# Interface chemistry of a nanobody against a YbjN domain-containing protein

The target is a YbjN domain-containing protein from Alphaproteobacteria.

Target sequence: MSTLLSSVEIRDNNPLDIVERVAGAADIPFERYNEEELLAAHYTGPWCEYEMWFAYSAEVDALEFRCGYDMKVPDERLADIHGLLALINENLWLGHFDLRQDERRPTWRHTFIFRGAPQPAEAQIEDVLGIALQECNRFYPAFQHVIWAGKSPREALDSALFETAGEA

Starting nanobody, numbered sequentially along the chain: QVQLVESGGGLVQAEGSLRLSCLVSGDGLGLGFLGWYRQAPGKQREFVARILSWGSIKYADSVRGRFTISKDNSKKTLYLQMGSLQPEDTAVYYCRLIRFGEYWGQGTQVTVSS

Predicted complex (target, then binder):
């Protein structure tokens, strides 16, 4: 006599469907690669184009999100960028910036895990998208200052926070 | 611009192994989201495997456990190690790069004889 529980098998929905709905409402048109279980989009930020990806890993019930800058870190600036990452990430409450050596592209990322639980809700997806854009908009100048202005990580962070704080 | 060149195809007996390579060249484009696809005679092109820039991998069900995708960023090369090959794996295999656009290689023929 538990027919309702057995008849409500929720796993027919793909969490990427939820992402598409949320992103569409925000006018972020992701391109969908169904068999690859990917969504990809370009977003025009205040400083540069962002490359955004959602990837669904059904085997482990995880939804990965990445938002990367349109920039590449040169070899001679890697040590300073690593230092900057540590300082920036200290200031984040959700997600983190990282830099893969094989890409050299600073990227904010966050992963939902939900095995044994419902897939992420629309509000959670909406929040992650908004936070990602806010943090990417906020910290891009710091990366620019290290890479192209030659500033130390602390100088670059201080300058970037002053610039974004002054935009009220 | 970006070019993808596959190699490593050939004729192999059932249960044999082959390793495919895909060299990515061009405007200093680093390795992005890379994948392998295949097209058997008279069939539509189908997904085989993909690897994301941070190492996340997905396989088609038909090849899981038998094929291994990998990449070597220093050599700008994507690999597909194919084991336990069956006649149904006979196809032209293509590599694909998905980054700010779509790039395909010309393909390499794999033929598995029974």
């Amino acid at each position: 006599m538990s027919t309702l529980l057995s008849s409500v098998e929720i796993r027919d929905n793909n969490p990427l469907d939820i992402v598409e709905r949320v992103a569409g409402a925000a006018d972020i048109p992701f391109e969908r690669y169904n068999e690859e279980e990917l969504l990809a989009a370009h977003y025009t930020g205040p400083w540069c184009e962002y490359e955004m990806w959602f990837a669904y890993s059904a085997e482990v019930d995880a939804l990965e999100f990445r938002c990367g800058y349109d920039m590449k870190v040169p070899d001679e600036r890697l040590a300073d960028i690593h230092g900057l990452l540590a300082l920036i990430n200290e200031n984040l409450w959700l997600g983190h910036f990282d830099l893969r050596q094989d890409e050299r592209r600073p990227t904010w990322r966050h992963t939902f895990i939900f095995r044994g639980a419902p897939q992420p809700a629309e509000a959670q997806i909406e929040d992650v998208l908004g936070i990602a854009l806010q943090e990417c908009n906020r910290f891009y100048p710091a990366f620019q200052h290290v890479i192209w202005a030659g500033k130390s990580p602390r100088e670059a962070l201080d300058s970037a926070l002053f610039e974004t704080a002054g935009e009220a | 611009q970006v070019q993808l060149v596959e190699s490593g195809g050939g004729l192999v007996q059932a249960e044999g192994s082959l390793r495919l390579s895909c060299l990515v060249s061009g405007d200093g484009l680093g390795l992005g989201f890379l994948g392998w696809y295949r097209q058997a005679p008279g069939k539509q092109r189908e997904f085989v495997a993909r690897i994301l820039s941070w190492g996340s991998i997905k396989y088609a069900d038909s090849v899981r456990g038998r094929f291994t995708i990998s990449k070597d960023n220093s050599k700008k090369t994507l690999y597909l190690q194919m084991g336990s090959l069956q006649p149904e794996d006979t196809a032209v295999y293509y590599c694909r790069l998905i980054r700010f656009g779509e790039y395909w290689g010309q393909g390499t023929q794999v033929t598995v004889s029974s």

All structures and effects described here are computed, not measured; they are what a structure prediction model expects, and real binding may differ.

## The CDR3 tip and the arginines facing E36

The first candidate carries F100K, near the end of CDR3. In the starting design, binder F100 packs against H42 and E51 of the target. Assessed with F100K, the binder is predicted to outperform the starting design, and it becomes the current lead. K100 now forms a salt bridge with target D70. A likely reason is charge: lysine can pair with an acidic residue, which phenylalanine cannot. Elsewhere, binder F33 gains contact with target Y33 and binder R50 with L38, while R96 loses Y33 and I98 loses W53.

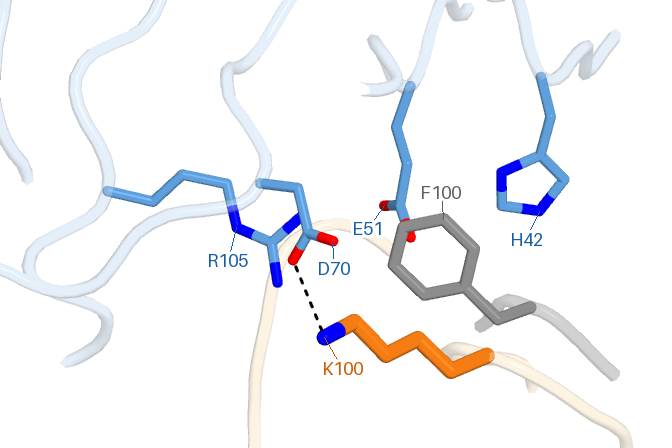
Close-up of F100K with target residues H42, E51, D70 and R105; the old side chain is gray, the new one orange and the target's residues blue. Only one of the repeated predictions is pictured each time, with dashes for its possible hydrogen bonds; a bond that most other predictions lack is treated as absent in the text.

The next candidate combines G32N + R50S + L52V + R96Y. In the current lead, binder R50 hydrogen-bonds to the backbone of target E36 and packs on E36 and L38. R96 forms a salt bridge with E36, L52 packs on L38, and G32 makes only slight contact with W53. Against the target, this combination is predicted to make a worse binder, so the lead stays as it was. The model does not settle on a placement for the new side chains, so their contacts cannot be read. One plausible factor is that R50S and R96Y both remove positive charge facing the acidic E36, though the four mutations are not separated.

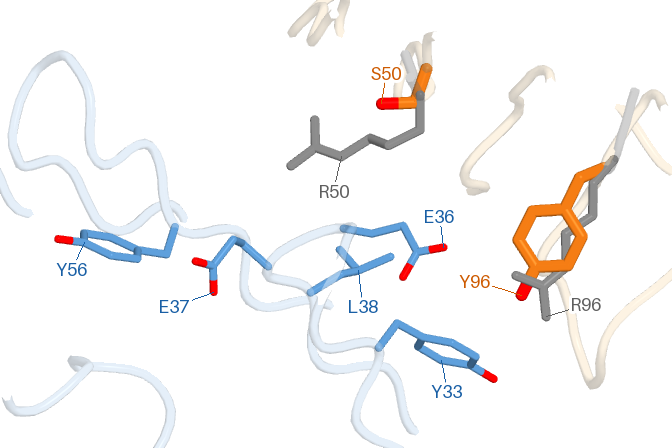
Close-up of R50S and R96Y with target residues Y33, E36, E37, L38 and Y56.

## The CDR1 edge and the CDR2 tryptophan

D27N changes a CDR1 residue that has no steady contact with the target in the current lead. The binder is changed by one neutralised charge, and what is predicted to follow for binding is no net effect. The lead is kept. N27 also lacks a steady contact, which fits the flat result: at this stage, neither side chain appears to take part in the interface.

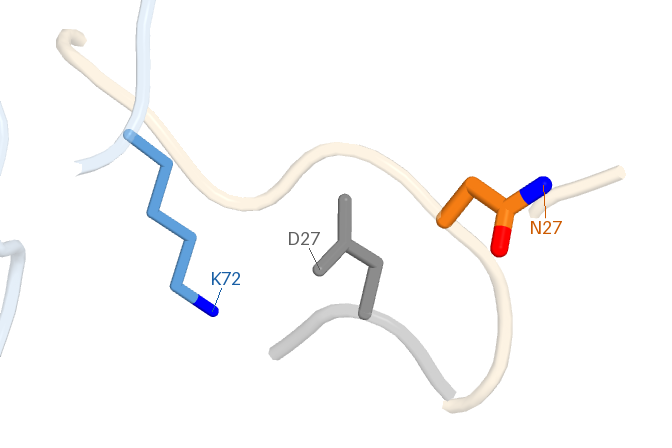
Close-up of D27N with target residue K72.

W54L + S56N falls in CDR2. Binder W54 packs on W53, R66 and R100 of the target and hydrogen-bonds to E64, while S56 lies only lightly against S57 and E64. Together the two mutations are predicted to make binding far weaker, and neither is carried forward. No reliable placement emerges for L54 or N56. Leucine is smaller than tryptophan and its side chain cannot hydrogen-bond, so losing W54 may explain much of the drop, but this candidate alone cannot exclude a part for S56N.

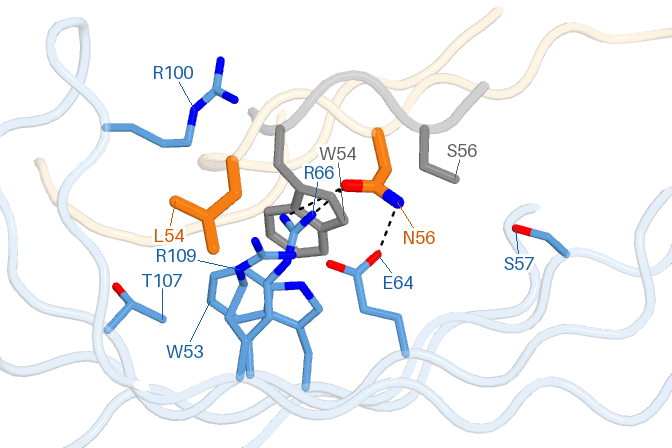
Close-up of W54L and S56N with target residues W53, S57, E64, R66, R100, T107 and R109.

G30D returns to CDR1, where binder G30 has only slight contact with target E103. Given G30D, the variant is expected to equal the current lead in binding the target, and the lead is unchanged. D30 does form a salt bridge with target K72. At the same time, binder L31 stops packing on E51 and K58 loses its salt bridge with E37. The new charge pair may simply be offset by these losses.

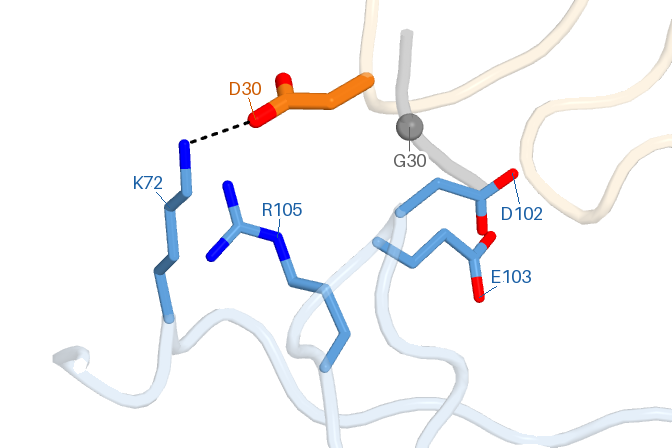
Close-up of G30D with target residues K72, D102, E103 and R105.

G30N + L31G changes the same stretch. Binder G30 still has its faint contact with E103, and L31 packs on E51, W53 and R105 of the target. Introducing the pair into the binder is predicted to increase its affinity for the target, and both mutations join the current lead. N30 lies lightly against K72, D102, E103 and R105, while G31 keeps only slight contact with E51 and E103. A neutral, polar asparagine may suit a patch containing both charges. The contacts do not explain why giving up leucine's packing is tolerated, and the two effects are not separated.

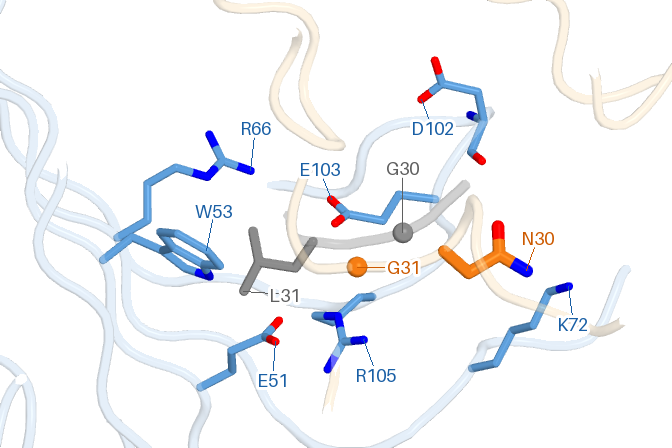
Close-up of L31G and G30N with target residues E51, W53, R66, K72, D102, E103 and R105.

## Around target R105 and L38

S56D + R99Y pairs a CDR2 mutation with one in CDR3. Binder S56 has no steady contact in the current lead, whereas R99 sits close to target R105, placing two positive charges near each other. Assessed together, the mutations are predicted to give a binder that outperforms the current lead, and both are kept. Y99 now hydrogen-bonds to R105, and D56 makes slight contact with A55; binder K58 no longer packs on E36. Relief of the like-charge pairing at R99 is a reasonable explanation, but S56D was not tested apart from it.

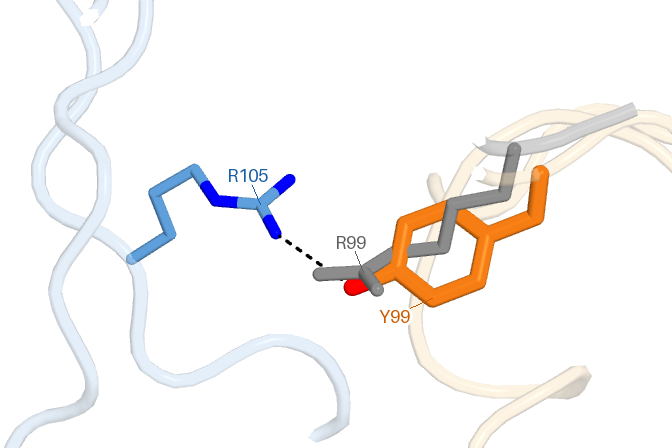
Close-up of R99Y with target residue R105.

F33Y + L52E alters two nonpolar positions. Binder F33 packs on Y33, E36, L38 and W53 of the target, and L52 packs on L38. Against the target, the pair is predicted to make a far worse binder, and the lead stands. Neither new side chain has a dependable placement. L52E would exchange a nonpolar side chain for a negative charge where the lead meets L38, a likely source of harm, although the contribution of F33Y remains unknown.

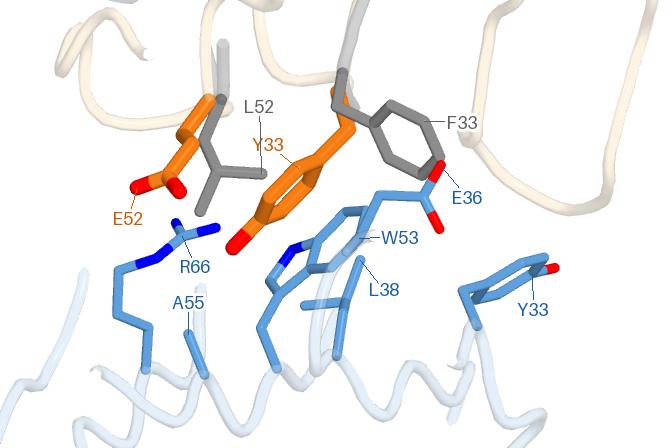
Close-up of F33Y and L52E with target residues Y33, E36, L38, W53, A55 and R66.

G28L + G31S + F33L + E102D spans CDR1 and CDR3. Only binder F33 has steady contacts beforehand, with Y33, E36, L38 and W53 of the target. The binder is changed at four positions, and what is predicted to follow for binding is enhancement. All four mutations enter the current lead. L33 keeps E36, L38 and W53 but gives up Y33; S31 lies lightly against R105, and L28 and D102 of the binder have no steady contact. Elsewhere, binder D27 gains a salt bridge with K72, and N30 packs on target D102 and hydrogen-bonds to its backbone, while W54 loses R100. The added polar contacts in CDR1 may help, but no single mutation can be credited.

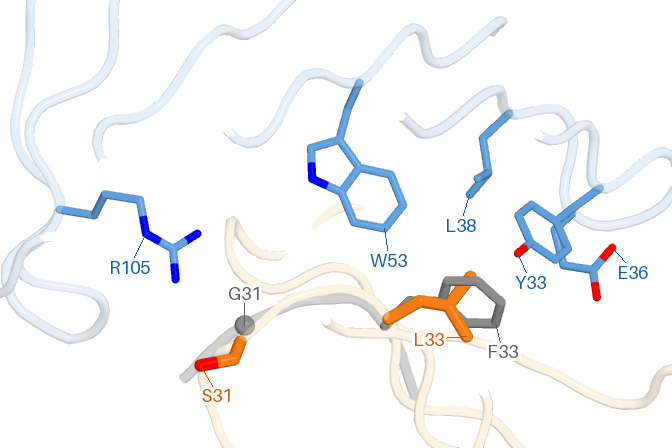
Close-up of F33L and G31S with target residues Y33, E36, L38, W53 and R105.

## CDR2 against W53, E64 and R66

L33R + R50P + S53T + R96I changes several contacting residues at once. In the current lead, binder L33 packs on E36, L38 and W53. R50 packs on E36 and hydrogen-bonds to its backbone, R96 forms a salt bridge with E36, and S53 packs on and hydrogen-bonds to E103. Together these mutations are predicted to make binding far weaker, and the lead is retained. The model offers no trustworthy placement for the replacements. R50P and R96I remove both arginines that meet E36, which probably contributes, but the set does not show how much each change costs.

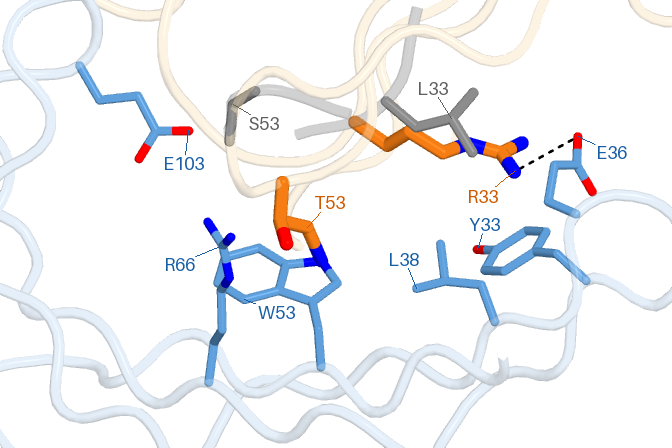
Close-up of L33R and S53T with target residues Y33, E36, L38, W53, R66 and E103.

W54D tests the CDR2 tryptophan alone. Here W54 packs on target W53 and R66, hydrogen-bonds to E64, and makes a hydrogen bond to R100 through its own backbone. Given W54D, the variant is expected to fall far short of the current lead in binding the target, so W54 remains. D54 has no clear placement. Aspartate lacks the aromatic surface and brings a negative charge to a site where W54 meets the acidic E64, so a poor match in both size and charge is likely.

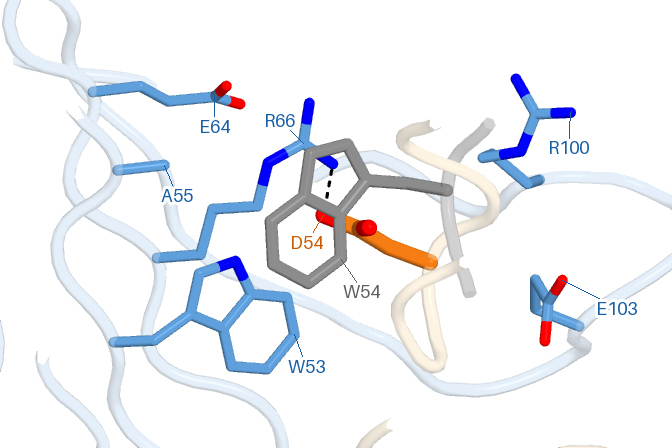
Close-up of W54D with target residues W53, A55, E64, R66, R100 and E103.

R50N + W54Q + I98Y + Y99N reaches across CDR2 and CDR3. Binder R50 and W54 have the contacts just described, I98 packs on target Y33, and Y99 packs on E51 and R105 with a hydrogen bond to R105. Introducing the four mutations into the binder is predicted to decrease its affinity for the target greatly, and none is carried forward. Their placements remain unresolved. Glutamine is polar but not aromatic, so W54Q may forfeit the packing on W53; the other three changes could also contribute.

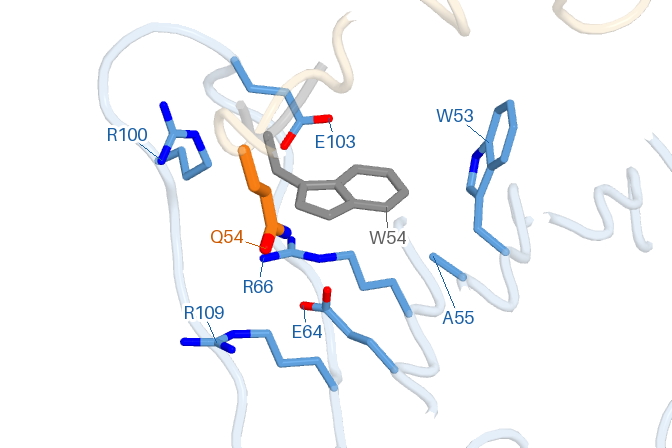
Close-up of W54Q, laid onto the earlier design's pose, with target residues W53, A55, E64, R66, R100, E103 and R109.

## CDR1 beside W53

G32Y puts a large aromatic residue where binder G32 has only slight contact with target W53. Assessed with G32Y, the binder is predicted to underperform the current lead by a wide margin, and glycine stays. Y32 does pack on E51 and W53, yet binder K58 loses its salt bridge with E37 and Y99 its hydrogen bond to R105. The added bulk may disturb the surrounding fit, outweighing the contacts it creates.

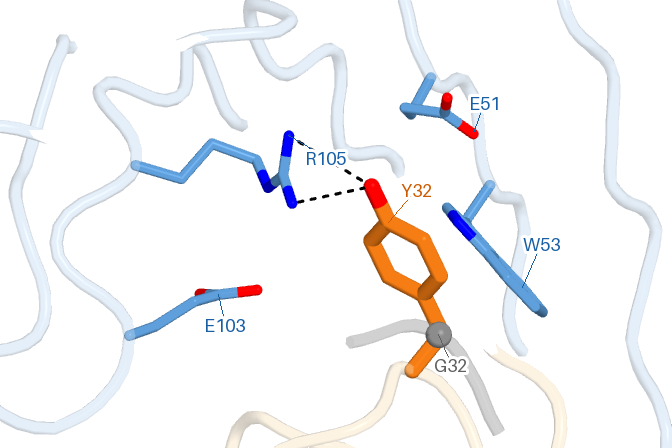
Close-up of G32Y with target residues E51, W53, E103 and R105.

L33M exchanges one nonpolar side chain for another. Binder L33 packs on E36, L38 and W53 of the target. Against the target, L33M is predicted to make a better binder, and it joins the current lead. M33 keeps L38 and W53 but not E36, while binder W54 regains packing on R100. Methionine's longer, flexible nonpolar side chain may suit the hydrophobic pair L38 and W53 slightly better than leucine's.

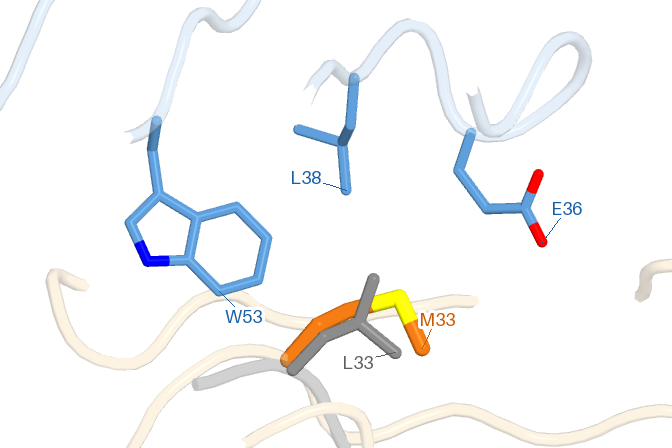
Close-up of L33M with target residues E36, L38 and W53.

N30I + S31T + R50G + D56R changes both CDR1 and CDR2. In the current lead, binder N30 packs on target D102 and hydrogen-bonds to its backbone, and R50 does the same with E36. S31 and D56 make only slight contact, with R105 and A55 respectively. The binder is changed at four positions, and what is predicted to follow for binding is severe impairment. The lead is unchanged. I30 still packs on D102 without the hydrogen bond, T31 lightly meets E103, and G50 has no steady contact. R56 packs on A55 and hydrogen-bonds to the backbones of E36, E37 and Y56, while M33 gains E36. The arginine at 56 apparently does not make up for the polar contacts lost at 30 and 50, though the mutations are not isolated.

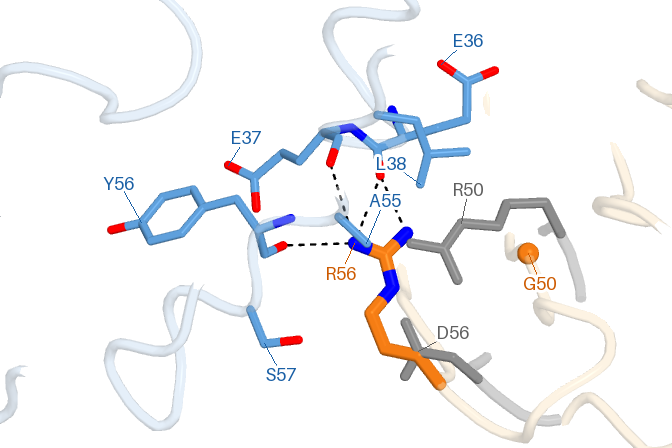
Close-up of D56R and R50G with target residues E36, E37, L38, A55, Y56 and S57.

## I98 and W54 against the aromatic patch

I98M changes a CDR3 residue that packs on Y33 and W53 of the target. I98M is predicted to make binding weaker, and isoleucine is retained. M98 packs on the same two residues, so the listed contacts do not explain the loss.

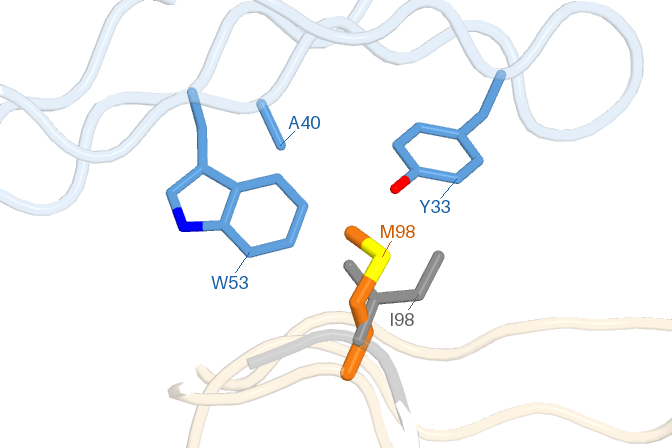
Close-up of I98M with target residues Y33, A40 and W53.

W54Y replaces one aromatic residue with another. Binder W54 packs on W53, E64, R66 and R100 of the target and hydrogen-bonds to E64. Given W54Y, the variant is expected to fall far short of the current lead in binding the target, and the mutation is dropped. Y54 keeps E64, R66 and R100 but loses both W53 and the hydrogen bond. Elsewhere, binder N30 loses its hydrogen bond to the D102 backbone, and M33 trades W53 for E36. Tyrosine's smaller aromatic surface is a likely reason that it does not replace tryptophan here.

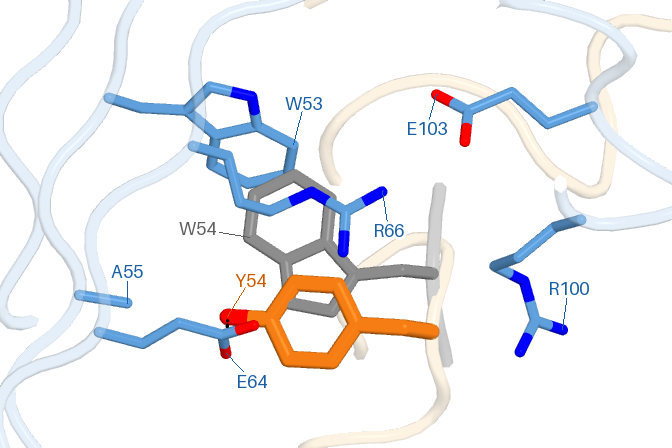
Close-up of W54Y with target residues W53, A55, E64, R66, R100 and E103.

## The final interface and what the target favors

The best design is the lead established by L33M. Relative to the start it carries G28L + G30N + L31S + F33M + S56D + R99Y + F100K + E102D, and it is predicted to bind far better than the starting nanobody.

Final sequence: QVQLVESGGGLVQAEGSLRLSCLVSGDLLNSGMLGWYRQAPGKQREFVARILSWGDIKYADSVRGRFTISKDNSKKTLYLQMGSLQPEDTAVYYCRLIYKGDYWGQGTQVTVSS

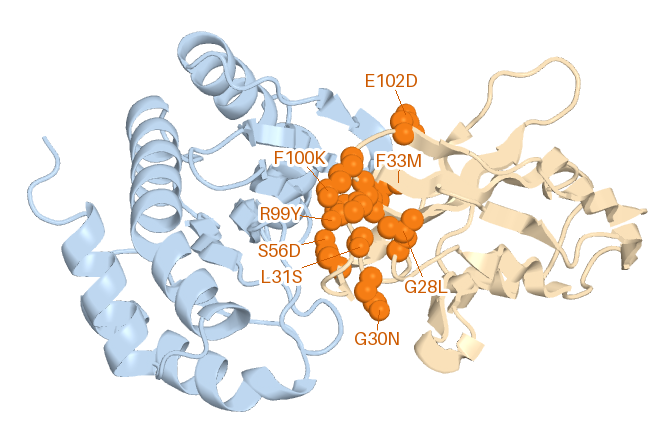
The whole final complex, with the target pale blue, the binder pale orange and the side chains that differ from the start shown as orange spheres.

The predictions favor a binder that joins a nonpolar centre to well-matched charges around it. The clearest requirement is tryptophan at binder position 54, against target W53, E64, R66 and R100. Aspartate and tyrosine each fail there alone, and leucine and glutamine fail in combinations. Aromaticity by itself is therefore not enough.

Position 33 favors a nonpolar side chain against L38 and W53, with methionine predicted to be better than leucine. Tyrosine and arginine appear there only in losing combinations. Leucine at 52 also meets L38; valine and glutamate replace it only in losing combinations, so its own weight is uncertain. Isoleucine is preferred to methionine at 98, even though both make the same listed contacts.

Around this centre, arginines at 50 and 96 suit the acidic E36. Every candidate that removes either one does worse, but always alongside other mutations. Lysine at 100 is better supported, since F100K alone brings a predicted gain and a salt bridge with D70. Near R105, tyrosine at 99 looks preferable to another positive charge, with the caution that R99Y arrived together with S56D.

At the CDR1 edge, asparagine at 30 suits the mixed charges near D102, and D27 can pair with K72 in the final design. Glycine at 32 should stay small, as tyrosine is strongly disfavored there despite its added contacts. What to avoid, then, is bulk at 32, a smaller or acidic replacement for W54, and, more tentatively, loss of the arginines facing E36. A new contact is worth having only if it leaves the surrounding ones in place.